# Mutational analysis of a nanobody designed against glutaredoxin

The target is a glutaredoxin from Pseudomonadota.

Target sequence: MPNVVIYATSSCPYCMMAKRLFDGKGVAYQIIDVGNDSQKWADMEAKSGRNTVPQVYIGDQHIGGFDDLSAADKRGEIDPLLQA

Starting nanobody, numbered sequentially along the chain: QVQLQESGGGLVQAGGSLRLSCTTSGFTSRIIAESWFRQAPGEEREFVGAILWSDDSTDYADSVKGRFTISRDNAKNTFYLQMNSLKTEDTAVYYCAALEEGDGEYPGVIDFDYWGQGTQVTVSS

This is the structural model for those sequences.
């Protein structure tokens, strides 16, 4: 079962929405809180190429922010990745 | 014109309860979340909790989880912060805020689009 990782801050409604999407699928996820840790923010930016939250990973695959996640889910692309 | 107004602040003894209200006007269907923040003198503004428009799901800061509850009454254009088991550390100005739909991600510290003027909560020992 691949790890789901969400880079997030505590004041971020789109981060909440990403969590809700995986909760609705019954999938566990790890939250990496980058809001008060400049090194974790820099690590997210270096890994993802983005300086925004949320950033969602399923295993090694970078999904993107919530709009990317939601669009991919609507296309049926997320569930197969979760079963890999 | 979007406006938010807090009410219900005041003085309360430790261990007591208080309910804050945020009355809203001018909201459009683009509002995706409503939130409470607080700020004590000399400190940075602190996230308290939020409620999503899509399914009324909520999330809270660890310091208030289990004691505070956010709810919404759309017929009254109001959302609430129910504060129970209050501690002196909860003393602050409380602000309600609202966020419009964007492109699904935000830089750094998210600046909500609309803010109330704040209401003082003072918890005495």
């Amino acid at each position: 079962m691949p790890n789901v990782v969400i880079y997030a801050t505590s004041s971020c409604p789109y981060c909440m929405m990403a969590k809700r999407l995986f909760d609705g699928k019954g999938v566990a996820y790890q939250i990496i809180d980058v809001g008060n840790d400049s090194q974790k923010w820099a690590d997210m930016e270096a890994k993802s190429g983005r300086n925004t939250v949320p950033q969602v990973y399923i295993g090694d695959q970078h999904i993107g922010g919530f709009d990317d996640l939601s669009a991919a889910d609507k296309r049926g692309e997320i569930d197969p990745l979760l079963q890999a | 014109q979007v406006q938010l107004q807090e009410s219900g602040g005041g003085l309360v003894q430790a261990g007591g309860s208080l309910r804050l209200s945020c009355t809203t006007s001018g909201f459009t269907s683009r509002i995706i979340a409503e939130s409470w923040f607080r700020q004590a003198p000399g400190e940075e503004r602190e996230f308290v909790g939020a409620i999503l428009w899509s399914d009324d799901s909520t999330d809270y800061a660890d310091s208030v989880k289990g004691r505070f509850t956010i709810s919404r009454d759309n017929a009254k254009n109001t959302f609430y912060l129910q504060m129970n088991s209050l501690k002196t550390e909860d003393t602050a100005v409380y602000y309600c805020a609202a966020l419009e739909e964007g492109d699904g991600e935000y830089p750094g510290v998210i600046d909500f689009d609309y803010w109330g003027q704040g209401t003082q909560v003072t918890v005495s020992s």

All structures and effects described here are computational predictions, not measurements, and real binding may differ.

## 1. Ile110Asp

For binding to the target, Ile110Asp is predicted to be beneficial. Ile110, in the nanobody's CDR3 loop, rests against target Cys12, whereas aspartate finds no lasting partner. Nearby, binder Tyr106 trades its packing against target Tyr14 for Val53, and binder Glu105 loses a hydrogen bond to target Gln55. The gain may come from the loop resettling, although the contacts offer no clear explanation. This variant becomes the incumbent, the design on which further mutations are made.

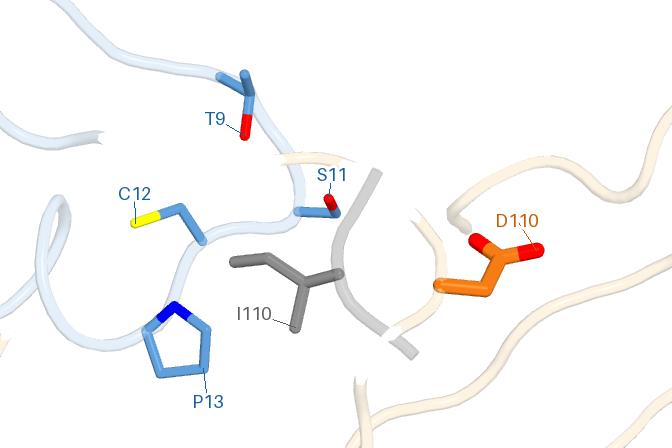
Ile110Asp near target Ser11, Cys12 and Pro13, with the old side chain gray, the new one orange and target residues blue. The close-ups each come from a single predicted structure, whose polar contacts are dashed; a bond that most other predictions lack is treated as absent in the text.

## 2. Ile32Phe/Tyr106Gln

Owing to Ile32Phe/Tyr106Gln, the modeled complex weakens. In CDR1, Phe32 keeps isoleucine's contacts with target Tyr14 and Met17 and also reaches Pro13. In CDR3, Gln106 retains the backbone hydrogen bond to target Val53 and the contact with Cys12, but exchanges packing against Pro13 and Val53 for Tyr14. A polar amide may suit this largely nonpolar patch poorly, though either mutation could be responsible. Neither is kept.

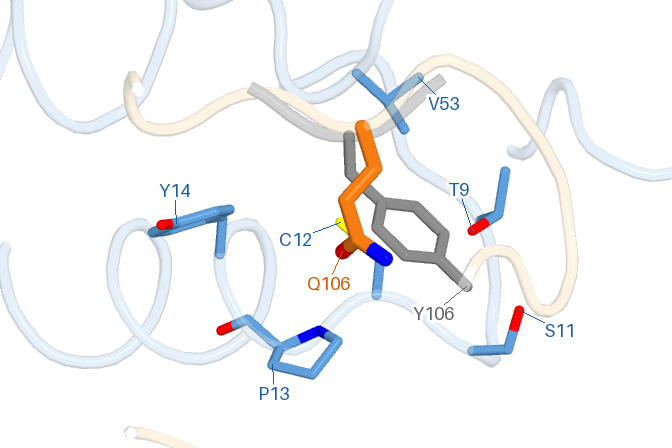
Tyr106Gln beside target Cys12, Pro13, Tyr14 and Val53.

## 3. Trp53Arg/Leu99Met

Trp53Arg/Leu99Met seems to enhance predicted affinity. Binder position 53, in CDR2, makes no persistent target contact with either side chain. In CDR3, Leu99 touches target Pro13, while the longer, more flexible methionine reaches Tyr14 as well. Binder Tyr106 also gains packing and a hydrogen bond with target Ser11. The contacts point toward position 99, but this variant cannot separate the two mutations. Both pass into the new incumbent.

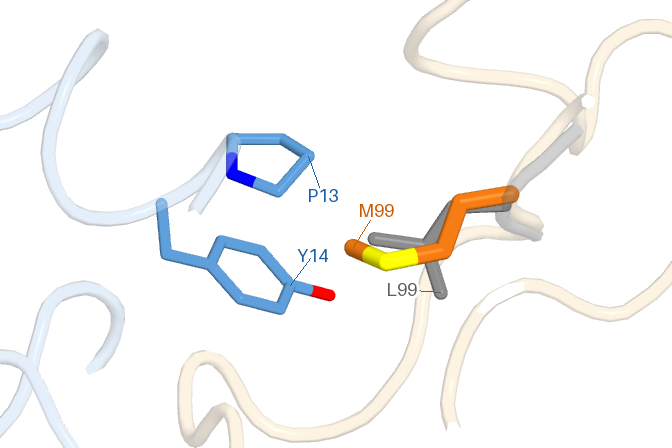
Leu99Met beside target Pro13 and Tyr14.

## 4. Tyr106Ile

Binding-wise, the Tyr106Ile variant is improved in the prediction. Isoleucine gives up tyrosine's contacts with target Ser11 and Pro13 and lies against Cys12, Tyr14 and Val53, preserving the backbone hydrogen bond to Val53. Binder Glu105 regains its bond to target Gln55, and the backbone of binder Val109 now bonds to target Thr9 and Ser11. A compact, branched hydrocarbon plausibly fills this site while letting the neighboring loop settle against the target. The variant becomes the incumbent.

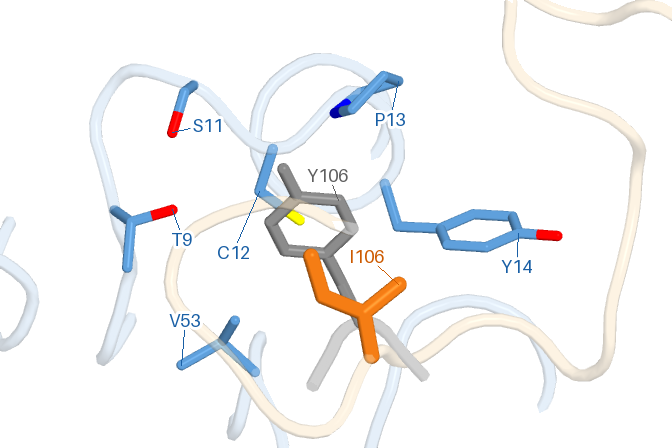
Tyr106Ile among target Thr9, Ser11, Cys12, Pro13, Tyr14 and Val53.

## 5. Ile32Tyr

The predicted effect of Ile32Tyr is strongly unfavorable for binding. Binder Ile32 sits against target Tyr14 and Met17, and a long, rigid ring with a polar tip may be hard to accommodate there. The variant cannot be placed reliably on the target, so this explanation remains conjecture. The incumbent stands.

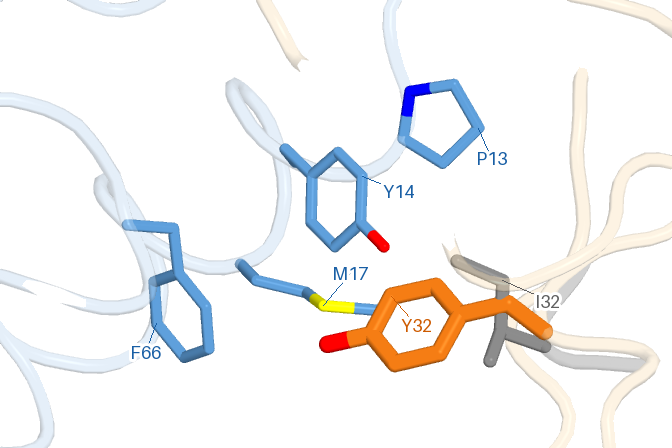
Ile32Tyr laid onto the incumbent's pose, near target Pro13, Tyr14, Met17 and Phe66.

## 6. Glu105Asp/Ile106Tyr

When Glu105Asp/Ile106Tyr is modeled, the complex is destabilized. Binder Glu105 forms a salt bridge with target Arg50 and hydrogen bonds with Thr52 and Gln55. Aspartate, shorter by one methylene group, keeps only the packing against Thr52. Binder Tyr106 resumes its earlier contacts, while backbone bonds disappear from binder Gly104 to target Phe66 and Asp67, and from binder Val109 to target Thr9.

Aspartate probably lacks the reach for these polar partners. However, restoring tyrosine also undoes the gain of variant 4, so the cost of aspartate alone is unknown. Both mutations are dropped.

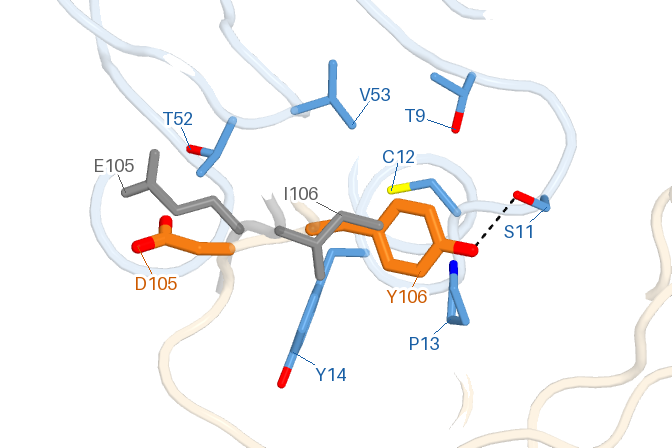
Glu105Asp/Ile106Tyr with target Ser11, Cys12, Pro13, Thr52 and Val53.

## 7. Gly104Leu

For binding to the target, Gly104Leu is computed to be detrimental. Leucine packs against target Tyr14 and Asp67 but forfeits glycine's backbone bonds to Phe66 and Asp67. The disturbance spreads along CDR3: Glu105 loses target Gln55, and Ile106 loses both its contact with target Cys12 and its backbone bond to Val53. Glycine, having no side chain, may permit a close approach or a backbone turn that leucine cannot match. The incumbent is retained.

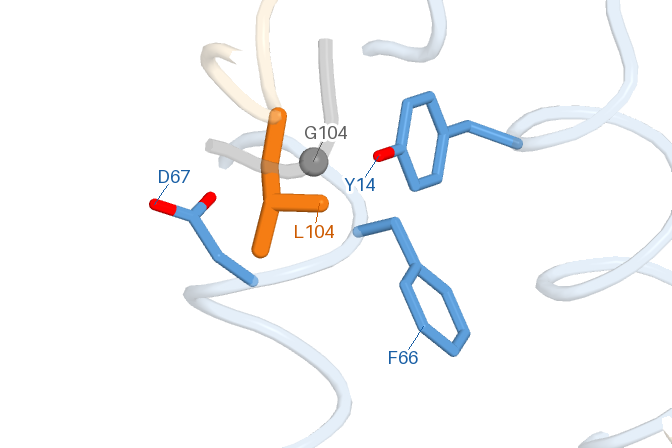
Gly104Leu near target Tyr14, Phe66 and Asp67.

## 8. Ile106His

Owing to Ile106His, the complex is expected to weaken. Histidine keeps the contact with target Cys12 and the backbone bond to Val53, but no longer packs against Tyr14 or Val53. Binder Val109 exchanges its hydrogen bond to target Thr9 for simple packing. The flat, polar imidazole apparently fills this site less well than isoleucine, which stays.

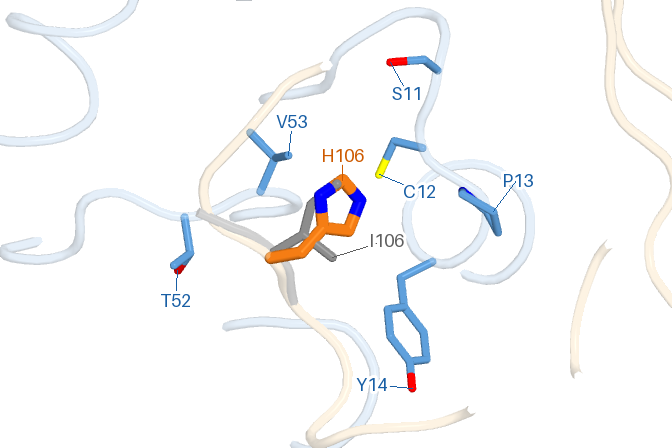
Ile106His beside target Cys12, Tyr14 and Val53.

## 9. Phe112Ala

Phe112Ala seems to diminish predicted affinity greatly. Phe112, late in CDR3, covers target Pro13, whereas alanine makes no stable contact. The bond from binder Val109 to target Thr9 is also lost. Aromatic rings pack well against proline, and a methyl group is presumably too small to substitute. The mutation is discarded.

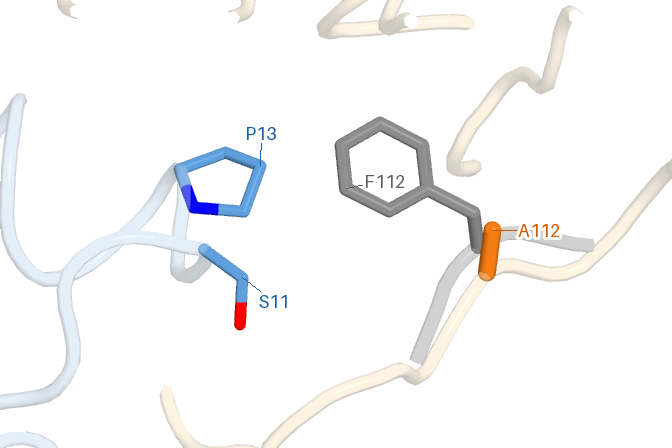
Phe112Ala near target Ser11 and Pro13.

## 10. Gly102Phe/Gly104Trp

Binding-wise, the Gly102Phe/Gly104Trp variant is severely impaired in the model. In CDR3, Phe102 keeps glycine's backbone bond to target Tyr14 and adds packing against it. Binder Trp104 leans on target Asp67 but loses the backbone bonds to Phe66 and Asp67. Binder Glu105 parts from target Arg50 and Gln55, and binder Ile106 from target Cys12. The resemblance to variant 7 suggests that bulk at position 104 displaces the loop, though Phe102 may contribute. Neither mutation is kept.

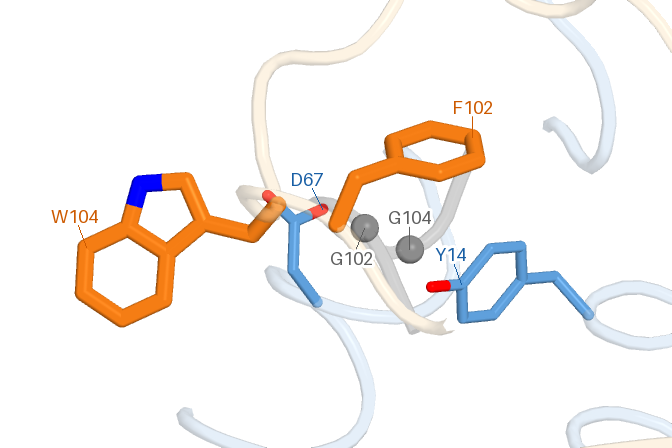
Gly102Phe/Gly104Trp near target Tyr14 and Asp67, with the incumbent laid onto the variant's pose.

## 11. Ala33Lys/Ile106Val

The computed effect of Ala33Lys/Ile106Val is highly unfavorable for binding. In the incumbent, Ala33 of CDR1 lies against target Pro13, where a long, charged lysine might not fit. Valine at binder position 106 would offer less surface to target Cys12, Tyr14 and Val53. No trustworthy arrangement of the complex emerges, so neither idea can be checked against new contacts. The incumbent remains.

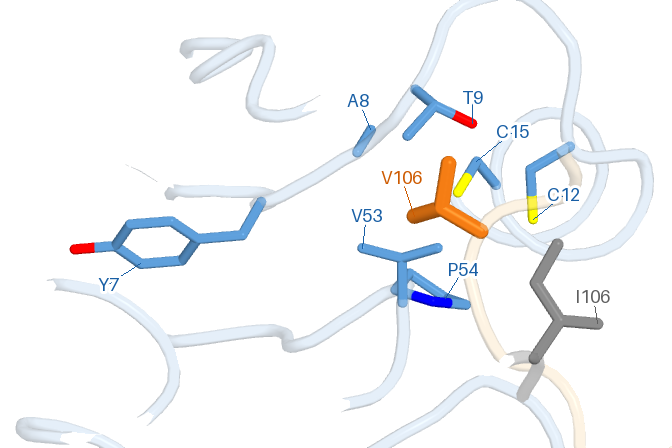
Ile106Val laid onto the incumbent's pose, near target Thr9, Cys12, Cys15 and Val53.

## 12. Glu100Tyr/Gly104Leu

When Glu100Tyr/Gly104Leu is modeled, the complex is greatly destabilized. Position 100 in CDR3 only grazes target Tyr14 with either side chain. Binder Leu104 again lacks glycine's backbone bonds and this time rests on target Thr52. Binder Glu105 leaves target Arg50 and Thr52 for Cys12 and Tyr14, which suggests a shifted loop. The loss exceeds that from Gly104Leu alone, so Tyr100 appears to add a cost that its own contacts do not explain. Both mutations are dropped.

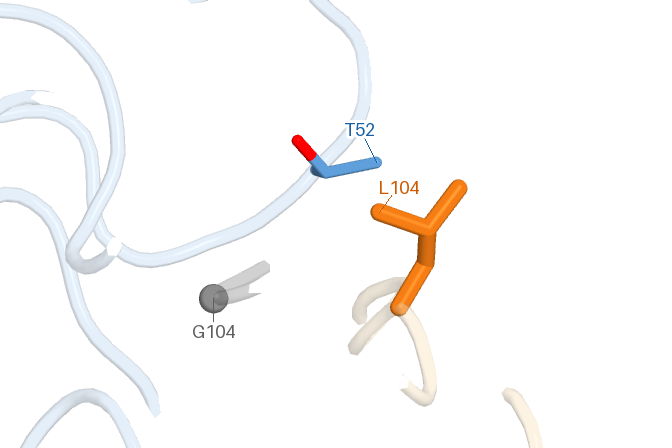
Gly104Leu near target Thr52, with the incumbent laid onto the variant's pose.

## 13. Met99Leu

For binding to the target, Met99Leu is predicted to be detrimental. In the current incumbent, Met99 packs only against target Pro13, while leucine touches Tyr14 too. Elsewhere, however, binder Ala50, Ile106 and Val109 lose interactions with target Met16, Val53 and Thr9, respectively. Flexible methionine may let the surrounding interface seat better. This reversion leaves binder Arg53 in place, so it supports a contribution from Met99 itself, which is retained.

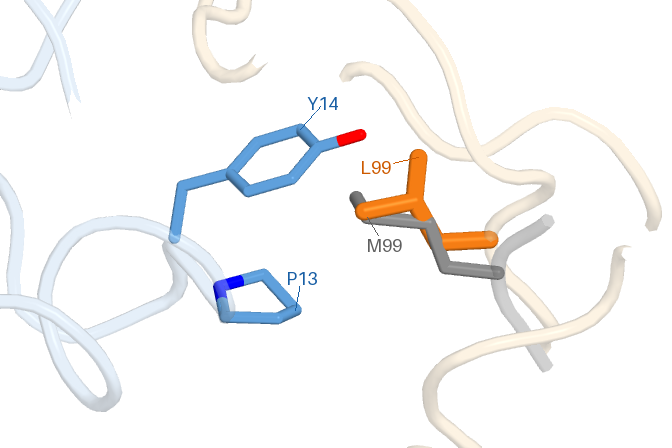
Met99Leu beside target Pro13 and Tyr14.

## 14. Ile32Pro

Owing to Ile32Pro, the predicted complex weakens. Proline still touches target Met17 but loses Tyr14, and the bond from binder Val109 to target Thr9 gives way to packing. Shorter reach is a likely cause, perhaps compounded by proline's constraint on the CDR1 backbone. The incumbent stands.

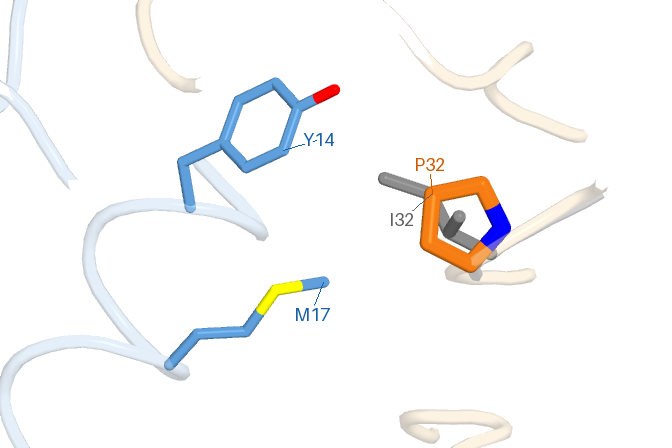
Ile32Pro beside target Tyr14 and Met17.

## 15. Ser57Gly

Ser57Gly seems to leave computed affinity about the same. Ser57 in CDR2 lies against target Arg20, whereas glycine only brushes Met16 and Arg20. Binder Asp55 meanwhile gains packing and a salt bridge with that arginine, which may offset the loss. The mutation is not carried forward.

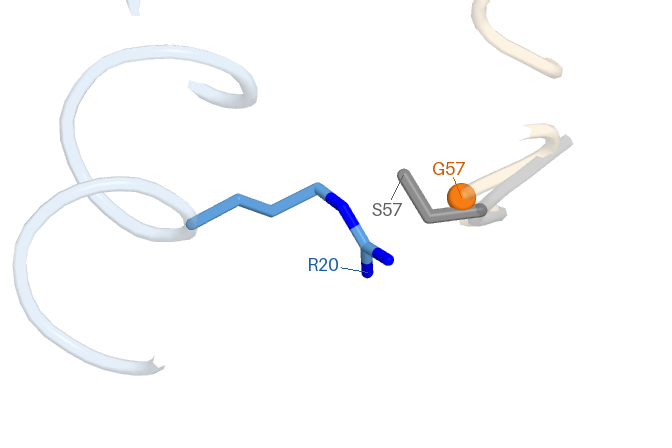
Ser57Gly near target Arg20.

## 16. Phe112Val

Binding-wise, the Phe112Val variant is predicted to be greatly impaired. Valine, like alanine, fails to hold the contact with target Pro13, and here no other contacts change. Hydrophobic character alone therefore appears insufficient: the position probably needs the reach and broad face of the ring. Binder Phe112 stays.

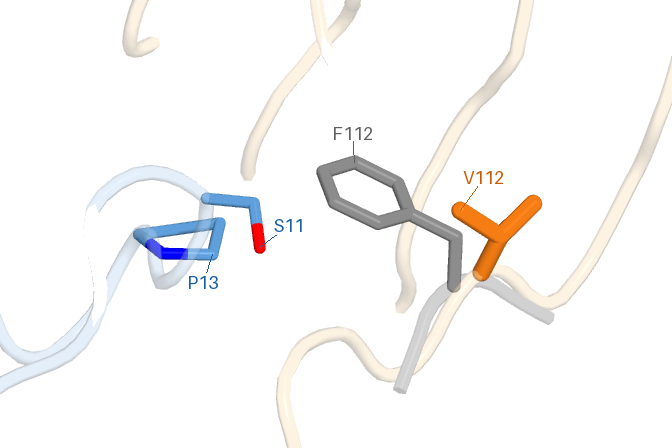
Phe112Val near target Ser11 and Pro13.

## 17. Leu52Phe/Ile106Leu

The expected effect of Leu52Phe/Ile106Leu is strongly unfavorable for binding. Leu52 in CDR2 nestles among target Pro13, Met16 and Met17, where phenylalanine could be too bulky. At binder position 106, leucine moves the branch point of the side chain facing target Cys12, Tyr14 and Val53. The variant's placement is too uncertain to show new contacts, and neither mutation can be singled out. Both are discarded.

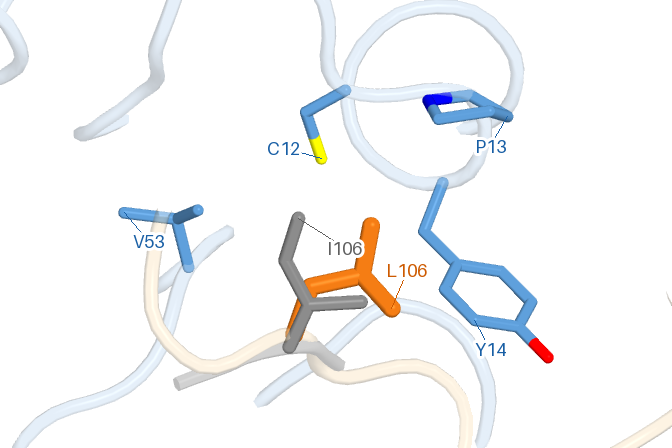
Ile106Leu with target Cys12, Pro13, Tyr14 and Val53.

## 18. Ile32Val

When Ile32Val is modeled, the complex is destabilized. Valine, one carbon smaller, keeps target Met17 but loses Tyr14, as proline does. Binder Asp55 gains a salt bridge with target Arg20, but binder Ala50, Ile106 and Val109 lose interactions with target Met16, Val53 and Thr9, respectively. Isoleucine seems just long enough to span its site and is retained.

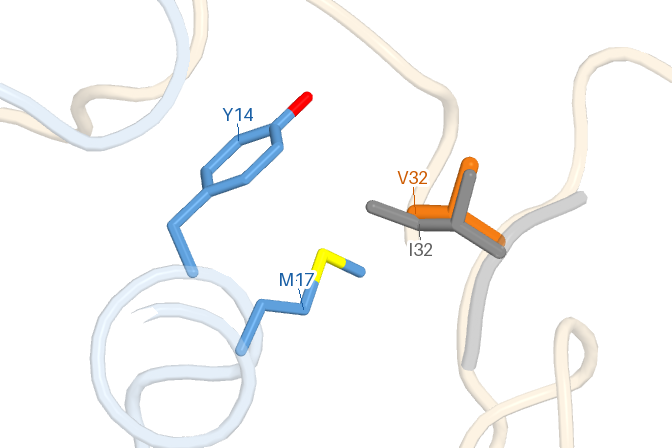
Ile32Val beside target Tyr14 and Met17.

## 19. Gly104Ala

For binding to the target, Gly104Ala is predicted to be highly detrimental. The alanine backbone bonds to target Thr52 instead of Phe66 and Asp67. Binder Glu105 loses its hydrogen bonds to target Thr52 and Gln55, and binder Ile106 loses contact with target Cys12. Even a methyl group rearranges the loop, and it costs more than leucine does. The position thus seems to depend on glycine's particular geometry more than on a simple limit to size. The incumbent is unchanged.

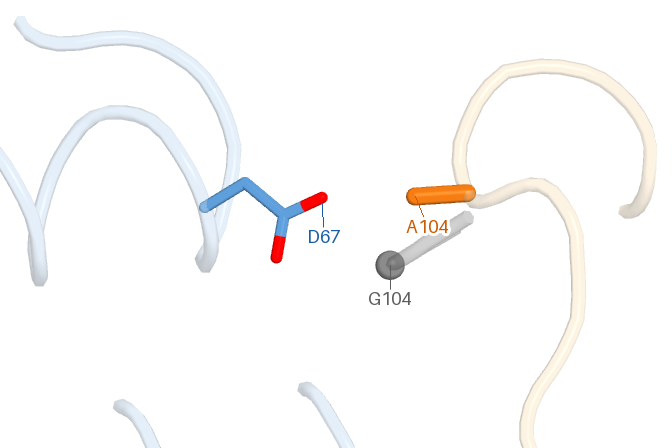
Gly104Ala near target Asp67, with the incumbent laid onto the variant's pose.

## The final design

The best design overall is variant 4, which carries Trp53Arg/Leu99Met/Tyr106Ile/Ile110Asp. It is predicted to bind far better than the starting nanobody, and its interface is modeled with confidence.

Final sequence: QVQLQESGGGLVQAGGSLRLSCTTSGFTSRIIAESWFRQAPGEEREFVGAILRSDDSTDYADSVKGRFTISRDNAKNTFYLQMNSLKTEDTAVYYCAAMEEGDGEIPGVDDFDYWGQGTQVTVSS

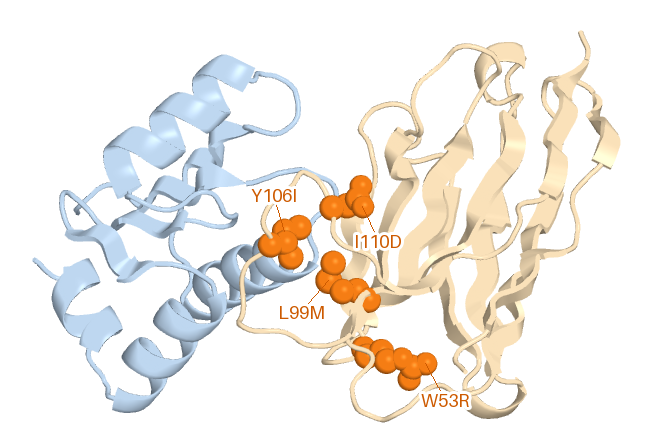
The final complex, with the target pale blue, the binder pale orange and the side chains that differ from the start as orange spheres.

## What this target wants from a binder

The predictions favor a closely fitted nonpolar surface around target Pro13, Tyr14, Met16 and Met17. On the binder, this means an aromatic ring at 112, flexible methionine at 99 and isoleucine at 32. Binder Ala33 and Leu52 complete this surface, although larger residues there are tested only alongside other mutations. At the rim, framework Phe37 and Phe47 meet target Ser11 and binder Asp59 pairs with target Lys19, but none of these is varied.

Along CDR3, the predictions favor glycine at 104 for backbone bonding to target Phe66 and Asp67, and isoleucine at 106 for packing against target Cys12, Tyr14 and Val53. They probably also favor a full-length glutamate at 105 to reach target Arg50, Thr52 and Gln55. Binder position 110 does better with aspartate than with isoleucine despite lacking a lasting contact, and position 57 tolerates glycine.

The changes to avoid, according to the models, are adding a side chain at binder position 104, shrinking Phe112, placing polar or aromatic residues at 106, and replacing Ile32 with a shorter residue or with tyrosine. New local packing is not expected to pay for the loss of CDR3's backbone hydrogen bonds to the target.